# Reshaping a nanobody against a bacterial antitoxin

The starting design was a 124-residue nanobody seated against the loops and helices of its target, a bacterial antitoxin. Every structure and outcome here comes from computer prediction, and none has been confirmed by experiment.

Target sequence: MRINWQNYISIDPEIHHGEPCISGTRIPVSMIVGSVADGMSFDEIIDSYPQLKKESVQAALAYAADVVRHDVFLPLAG

Starting nanobody: DVQLVESGGGLVQPGGSLRLSCAYSGSIGRYAAFDWYRQAPGKERELVAGIIIYSYSYADSTNYADSVKGRFTISRDSAKNTVYLQMNSLKPEDTAVYYCNADAPPRGDFYDYWGQGTQVTVSS

A model of the two together, with the target as the first chain:
């Protein structure tokens, strides 16, 4: 079943100038997505950021997928 | 642990310039948010300028309070582990203690780091 990232991610102007973060933490979604991009497994990410759960990492990726789908800009041939 | 040390404050005449430095030690990982705040006597601490540094970003994201736009510039030199606040066209109302704040959760720790502050006094 697809996770509803809206239950796991919040935006607070007082946290990282409004960067999307895992709710109840100051851990930015971008940092989680970047960790996956660097080849970290879910378990390695959770070991590095113990406030996270498997669902947190899934939510970060689901959020990123929605952002990419709705905000894609392809700067073709400069 | 990350430690922050502010420097560069002092007494300056109106219209003058100062550059504040925020030197950090330790690892900040791939993401860090640095902010400059100031607090004048009898007033609440207010955000002056901020910068977000992220290794997958093409450019740093900067933000300024309306009262300092066009006069203050936040920047960084990662080779020196330093964030700067260039303050031009200083006014008496800029008089305050200036604080550097960093939020850089470097490996599963989730910290809000503050320096001790540096005094800026703008007076004739």
């Amino acid at each position: 079943m697809r996770i509803n990232w809206q239950n796991y991610i919040s935006i607070d102007p007082e946290i990282h100038h409004g960067e999307p973060c895992i709710s109840g933490t100051r851990i930015p979604v971008s940092m989680i997505v970047g960790s996956v991009a660097d080849g970290m497994s879910f378990d390695e990410i959770i070991d590095s950021y113990p406030q996270l759960k498997k669902e947190s990492v899934q939510a970060a990726l689901a959020y990123a997928a929605d952002v990419v789908r709705h905000d894609v800009f392809l700067p073709l041939a400069g | 642990d990350v430690q922050l040390v502010e420097s560069g404050g002092g007494l300056v005449q109106p219209g003058g310039s100062l550059r504040l430095s925020c030197a950090y030690s330790g690892s900040i990982g791939r993401y860090a948010a640095f902010d400059w705040y100031r607090q004048a006597p009898g007033k609440e601490r207010e955000l002056v300028a901020g910068i977000i540094i992220y290794s997958y970003s093409y450019a740093d994201s900067t933000n300024y309070a309306d009262s300092v736009k066009g006069r203050f510039t936040i920047s960084r030199d990662s080779a020196k582990n330093t964030v700067y606040l260039q303050m031009n066209s200083l006014k008496p109302e800029d008089t305050a203690v200036y604080y550097c704040n960093a939020d850089a959760p470097p490996r599963g720790d989730f910290y809000d780091y503050w320096g001790q502050g540096t005094q800026v006094t703008v007076s004739s």

Residues are numbered sequentially along each chain, not by an antibody scheme, and substitutions always refer to the nanobody.

The nanobody used all its binding loops. CDR1 lay against the target's His16, His17, Pro28 and Met31, with its Arg30 reaching target Asp38. CDR2 stretched from target His16 and Glu19 to the helix carrying Gly34. In CDR3, Asp103 formed a salt bridge with target Arg26, and Phe110 packed against that same arginine.

## Trial 1

Y31F, A33V and D35N changed CDR1, and S55Y changed CDR2. Tyr31 had packed against target His16, Pro28 and Met31, Ala33 against His16, and Asp35 had hydrogen-bonded to His17. Ser55 had no lasting contact.

When these substitutions were modeled, the complex was stabilized, and the variant became the working design. The CDR1 contacts survived, Tyr55 grazed target Asp38, and nanobody Phe110 gained packing against target His16, Ile27 and Pro28. A less polar CDR1 may suit this partly hydrophobic patch, though no substitution can be credited individually.

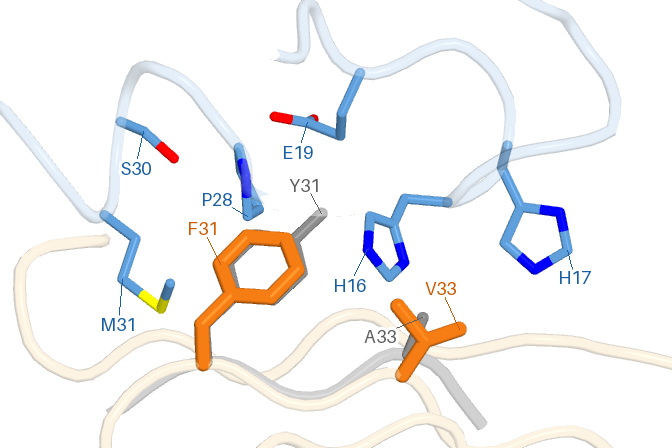
Y31F and A33V near target His16, Pro28 and Met31, with old side chains in gray, new ones in orange and target residues in blue. Only one of the repeated predictions is pictured each time, with dashes for its possible hydrogen bonds; a bond that most other predictions lack is treated as absent in the text.

## Trial 2

F31L, D103N, P105E and D109A came next. Phe31 had covered target His16, Pro28 and Met31, and Asp103 had paired with Arg26. Pro105 had brushed target Met31 and Tyr49, while Asp109 hydrogen-bonded to Gln51.

This binder was a much weaker predicted hit than the working design, with no reliable pose. Asparagine lacks aspartate's charge, so losing the salt bridge is one plausible cause.

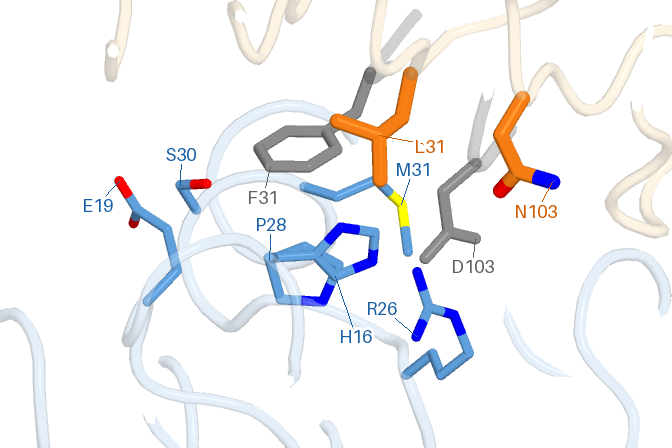
F31L and D103N with target His16, Arg26, Pro28 and Met31.

## Trial 3

Y56I, D103S and D109N replaced a tyrosine lying on target Gly34, Ala37 and Asp38, along with the aspartates that engaged target Arg26 and Gln51.

Predicted binding trailed that of the working design badly, and the model could not place the nanobody with confidence. Isoleucine cannot reproduce Tyr56's hydrogen bond to target Asp38, nor serine the salt bridge, and either loss could have mattered.

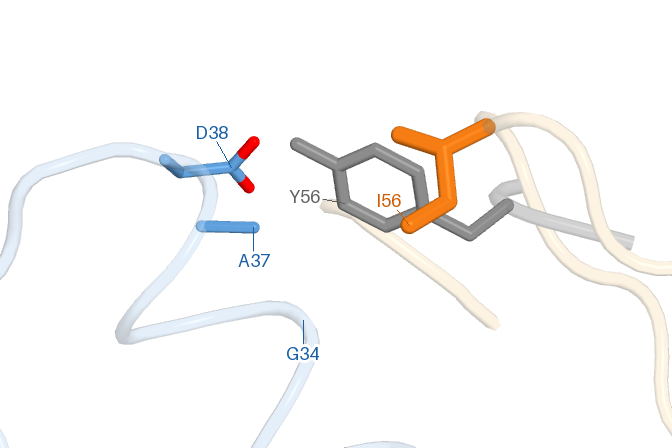
Y56I beside target Gly34, Ala37 and Asp38.

## Trial 4

N35R, I52Q and D109T altered the residues touching target His17, Glu19 and Gln51, respectively.

In the model, the complex was strongly destabilized and its arrangement uncertain. Arginine may be too long for the place asparagine occupied beside the target histidine.

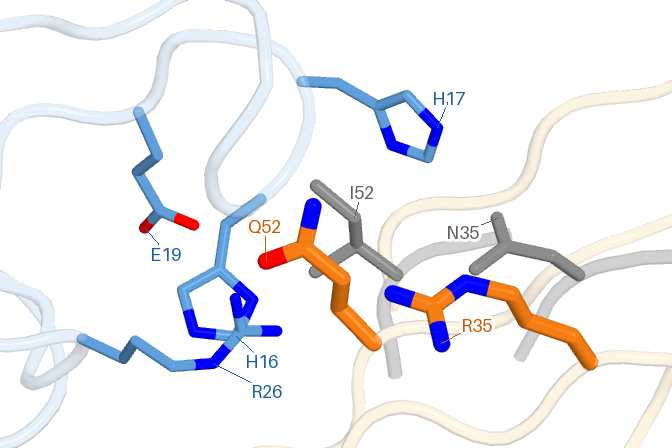
I52Q and N35R near target His16, His17 and Glu19.

## Trial 5

This trial combined F31Q, V33P, Y54N and F110L. Both phenylalanines had packed against target His16, Pro28 and Met31, and Val33 against His16. Tyr54 had hydrogen-bonded to the backbone of target Ser30.

The result was a far weaker predicted hit, without a trustworthy pose. Removing so much aromatic surface probably weakened the packing, and proline may have strained CDR1.

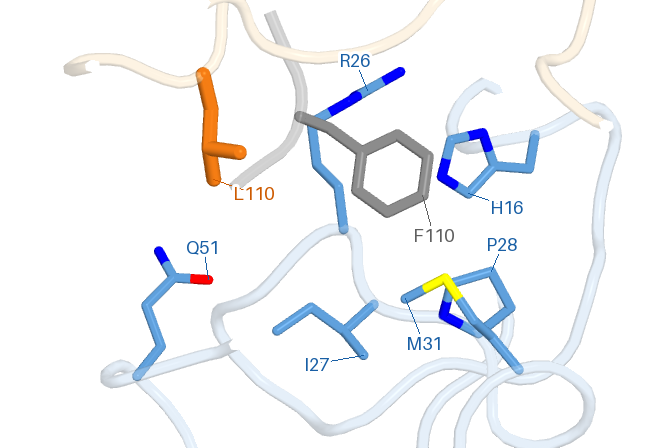
F110L, overlaid on the working design's pose, with target His16, Arg26, Pro28 and Met31.

## Trial 6

N35D restored the original aspartate opposite target His17, I52Y enlarged the residue on target Glu19, and Y111E replaced a tyrosine without lasting target contact.

Computed binding fell far behind the working design's, and no dependable pose emerged. Aspartate had fitted in the starting design, which casts more suspicion on the bulky Tyr52 or newly charged Glu111.

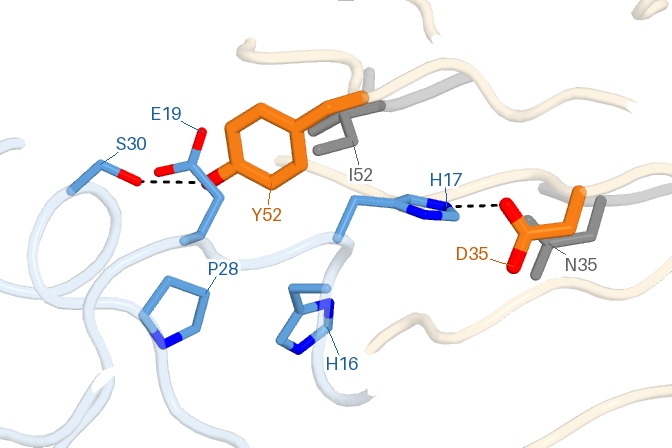
I52Y and N35D near target His16, His17 and Glu19.

## Trial 7

R30K, F31V, Y56E and F110W were tried together. Arg30 and Tyr56 had both engaged target Asp38, while Phe31 and Phe110 shared the patch around target Pro28.

Modeling these changes greatly destabilized the complex and left the pose unresolved. Glutamate could repel target Asp38, and the smaller valine and larger tryptophan might both fit the patch poorly.

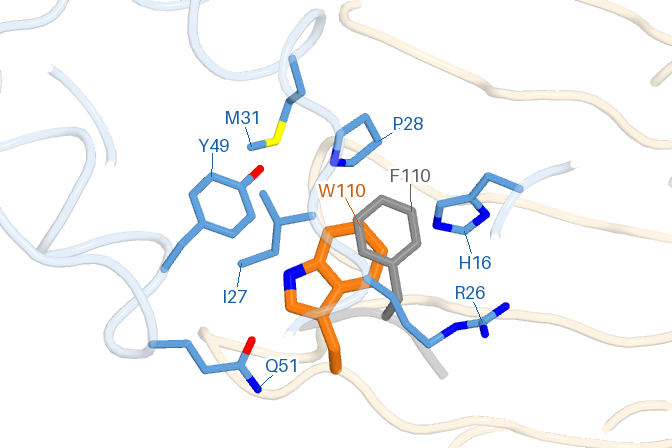
F110W among target His16, Arg26, Ile27, Pro28 and Met31.

## Trial 8

R30F, F31L, Y54W and D109L were next. The old residues had contacted target Asp38, Pro28, Ser30 and Gln51, respectively, among other neighbors.

This binder was predicted to be a much weaker hit, with no convincing placement. All the replacements were largely hydrophobic, suggesting that greasiness alone cannot stand in for well-placed rings and hydrogen bonds.

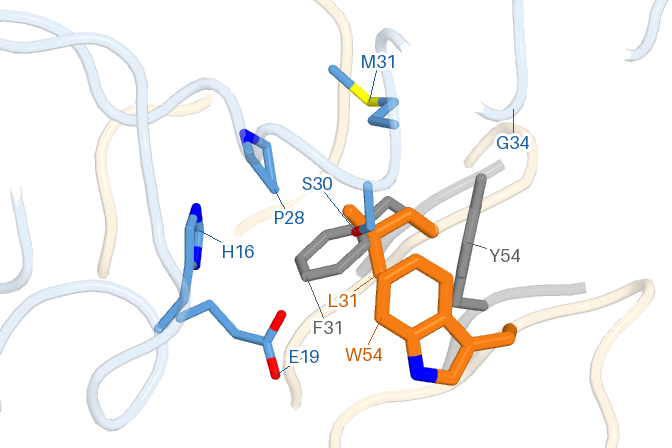
Y54W and F31L, overlaid on the working design's pose, near target Pro28, Ser30 and Met31.

## Trial 9

R30Y, F31L and Y54G changed residues that all packed against target Met31. Arg30 had also bonded to target Ser35 and Asp38.

Predicted binding lagged far behind the working design's, and the pose was unreliable. Shrinking positions 31 and 54 together probably left the methionine poorly covered.

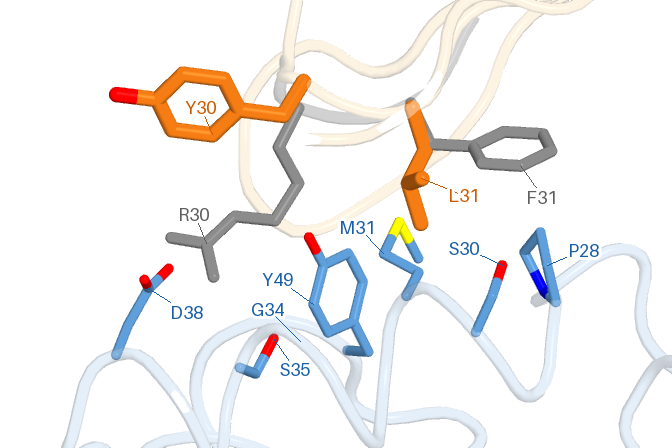
F31L and R30Y, overlaid on the working design's pose, near target Met31, Ser35 and Asp38.

## Trial 10

R30S replaced the arginine bonded to target Ser35 and Asp38, and P105W the proline that brushed target Met31 and Tyr49. P106S changed a residue with no steady contact.

When this set was modeled, the complex was greatly stabilized, and all its substitutions entered the working design. Trp105 packed against target Ile27, Met31 and Tyr49, while nanobody Phe110 gave up its Ile27 contact. Nanobody Ile52 gained target His17, and Gly108 made a backbone hydrogen bond to target Gln51.

The broad tryptophan ring probably filled hydrophobic space that proline had scarcely reached, although it was never tested alone. Nanobody Ser30 only grazed target Met31, so the former salt bridge was evidently dispensable here.

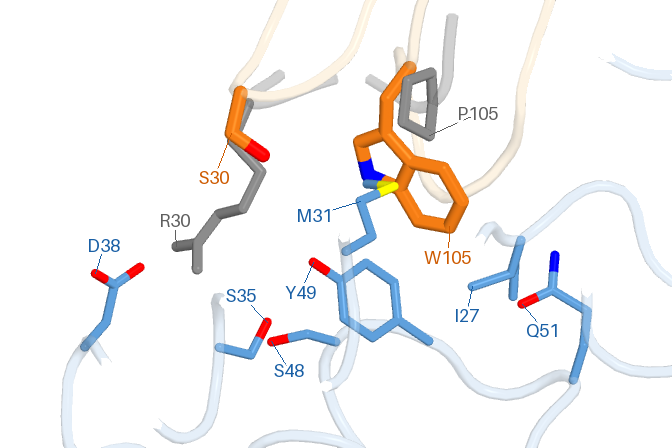
P105W and R30S with target Ile27, Met31, Asp38 and Tyr49.

## Trial 11

Y54T, Y56G and Y58R replaced CDR2 tyrosines. Tyr54 had rested on target Ser30 and Met31, and Tyr56 on Gly34, Ala37 and Asp38. Tyr58 had no steady partner.

The variant was a far weaker predicted hit. Thr54 just reached target Ser30, Gly56 and Arg58 made no lasting contact, and nanobody Asp109 lost its bond to target Gln51. The short side chains at 54 and 56 apparently could not span the gap to the helix.

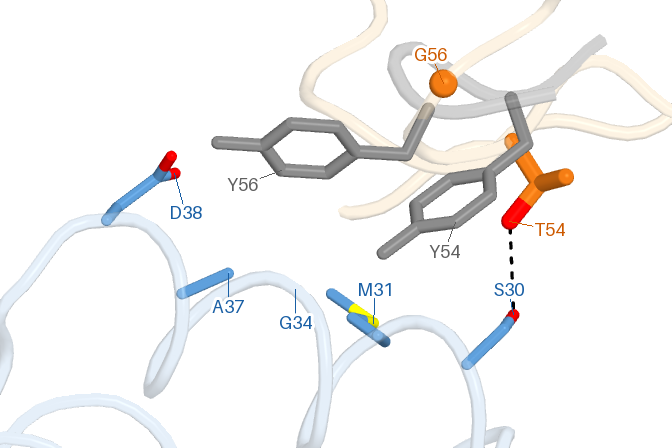
Y54T and Y56G facing target Ser30, Gly34, Ala37 and Asp38.

## Trial 12

This trial introduced S30N, Y58F, D103W and G108H. Nanobody Ser30 had grazed target Met31, and Tyr58 had no regular contact. Asp103 had paired with target Arg26, and Gly108 with Gln51.

Modeled binding dropped far below the working design's, with no confident placement. Tryptophan cannot form the salt bridge, and histidine may have disturbed a loop shape that glycine allowed.

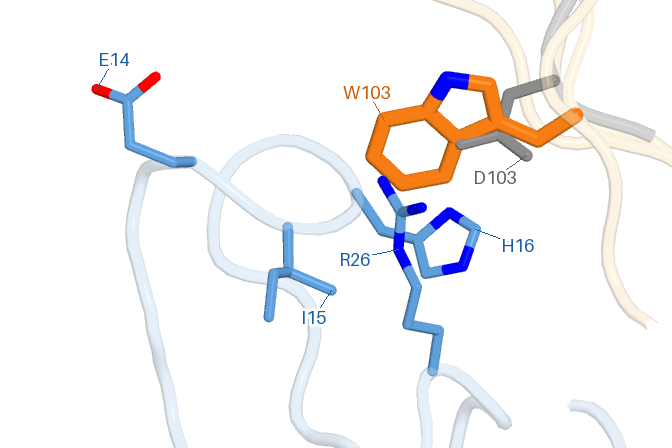
D103W near target His16 and Arg26.

## Trial 13

Y58N in CDR2 and R107G and Y111V in CDR3 all replaced residues lacking steady target contact.

The modeled complex was stabilized, making this the working design. Gly107 lightly touched target Ser48, while Asn58 and Val111 still had no lasting partners. Nanobody Ile52 lost its contact with target His17, and Tyr54 with Met31. These contacts do not explain the gain.

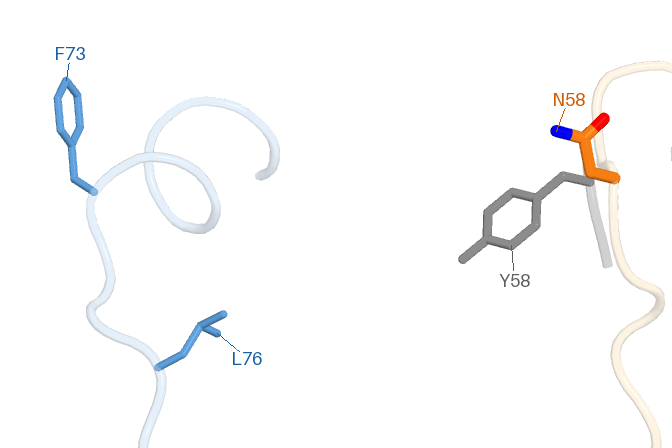
Y58N with target Phe73 and Leu76.

## Trial 14

Y54S, Y55R and Y56I rewrote the CDR2 tyrosine run. Tyr54 had bonded to target Ser30, Tyr55 had brushed Asp38, and Tyr56 had covered Gly34 and Ala37 while bonding to Asp38.

This binder was a weaker predicted hit than the working design. Arg55 formed a salt bridge with target Asp38, but Ser54 lost contact and Ile56 retained only target Gly34. The new charge pair apparently could not repay the lost packing and hydrogen bonds.

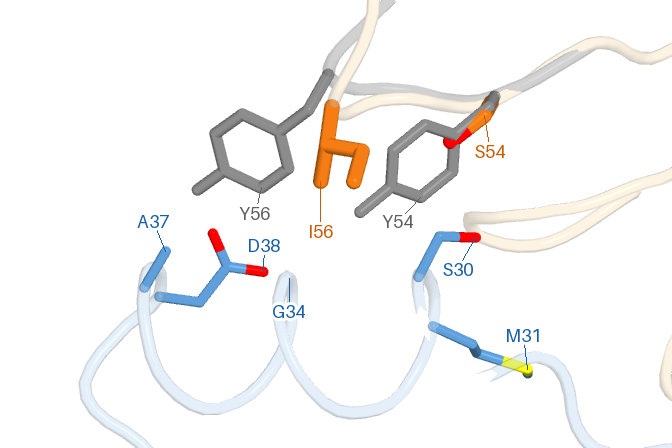
Y56I and Y54S facing target Ser30, Gly34 and Asp38.

## Trial 15

Y54K, D103I, D109F and F110D came together. Tyr54 had engaged target Ser30, Asp103 had paired with Arg26, and Asp109 had grazed Arg26 and Gln51. Phe110 had packed against target His16, Arg26, Pro28 and Met31.

Predicted binding trailed the working design's by a wide margin, and the pose was uncertain. Moving the acid from 103 to 110 likely sacrificed the salt bridge while putting charge against hydrophobic surface.

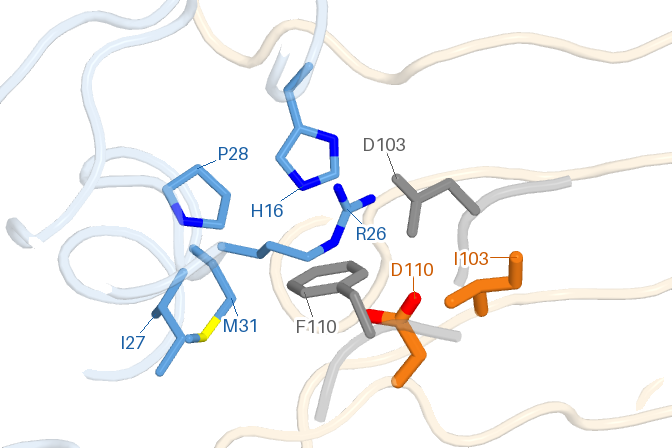
F110D and D103I with target His16, Arg26, Pro28 and Met31.

## Trial 16

Y54L, Y55P and Y56R replaced the tyrosines along the target helix from Ser30 to Asp38, and F110N replaced the ring on target Pro28 and Met31.

Once modeled, the complex was severely destabilized, with no credible pose. Stripping aromatic rings from both loops probably removed too much packing.

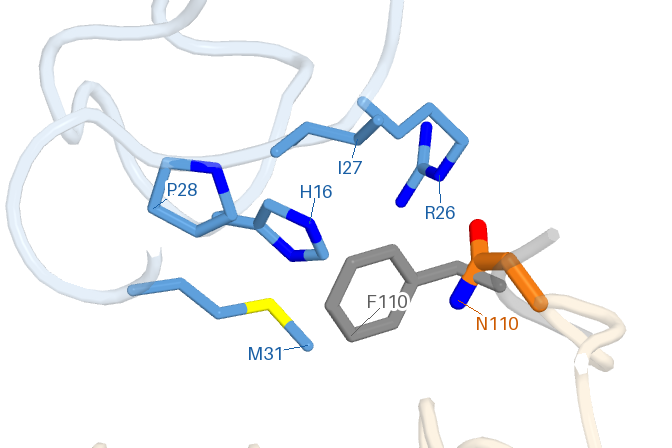
F110N, overlaid on the working design's pose, near target His16, Pro28 and Met31.

## Trial 17

Y54R, G107S and F110Y changed the residues on target Ser30, Ser48 and the Pro28 patch, respectively.

The variant was a far weaker predicted hit and could not be placed reliably. Tyrosine's hydroxyl may fit poorly at 110, but losing Tyr54 or the flexible Gly107 could equally be responsible.

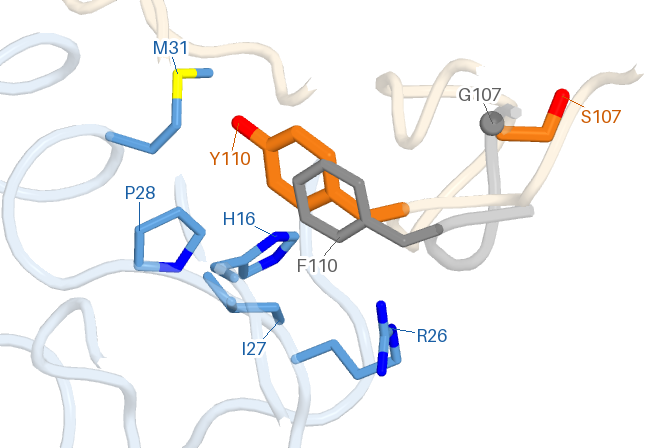
F110Y and G107S with target His16, Arg26, Pro28 and Met31.

## The final design

The best design came from trial 13 and also carried the substitutions of trials 1 and 10. Its predicted binding was far better than the starting design's, with moderate confidence in the interface.

Final nanobody: DVQLVESGGGLVQPGGSLRLSCAYSGSIGSFAVFNWYRQAPGKERELVAGIIIYYYSNADSTNYADSVKGRFTISRDSAKNTVYLQMNSLKPEDTAVYYCNADAWSGGDFVDYWGQGTQVTVSS

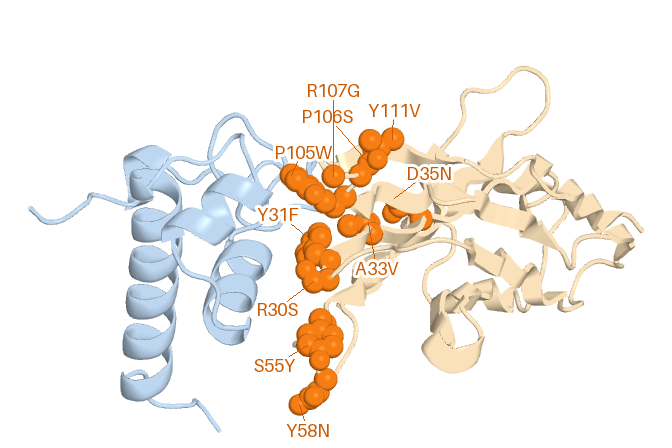
The final complex, with the target in pale blue, the nanobody in pale orange and side chains that differ from the start as orange spheres.

## What this target wants

The predictions favor an aromatic core: nanobody Phe31 and Phe110 over target His16, Pro28 and Met31, with Trp105 against target Ile27, Met31 and Tyr49. Along the helix, they favor tyrosines that both pack and hydrogen-bond, Tyr54 with target Ser30 and Tyr56 with target Asp38.

Around that core, the favored design has an acidic Asp103 opposite target Arg26, a small polar Asn35 at target His17, and compact hydrophobic Val33 and Ile52 at target His16 and Glu19. Its Gly108 offers a backbone hydrogen bond to target Gln51.

The models disfavor replacing the core rings, removing the charge at 103, crowding positions 35 and 52, or trading CDR2's tyrosine packing for a salt bridge to target Asp38. Since substitutions always came in groups, these preferences are inferred from recurring patterns and the final contacts, and remain untested one by one.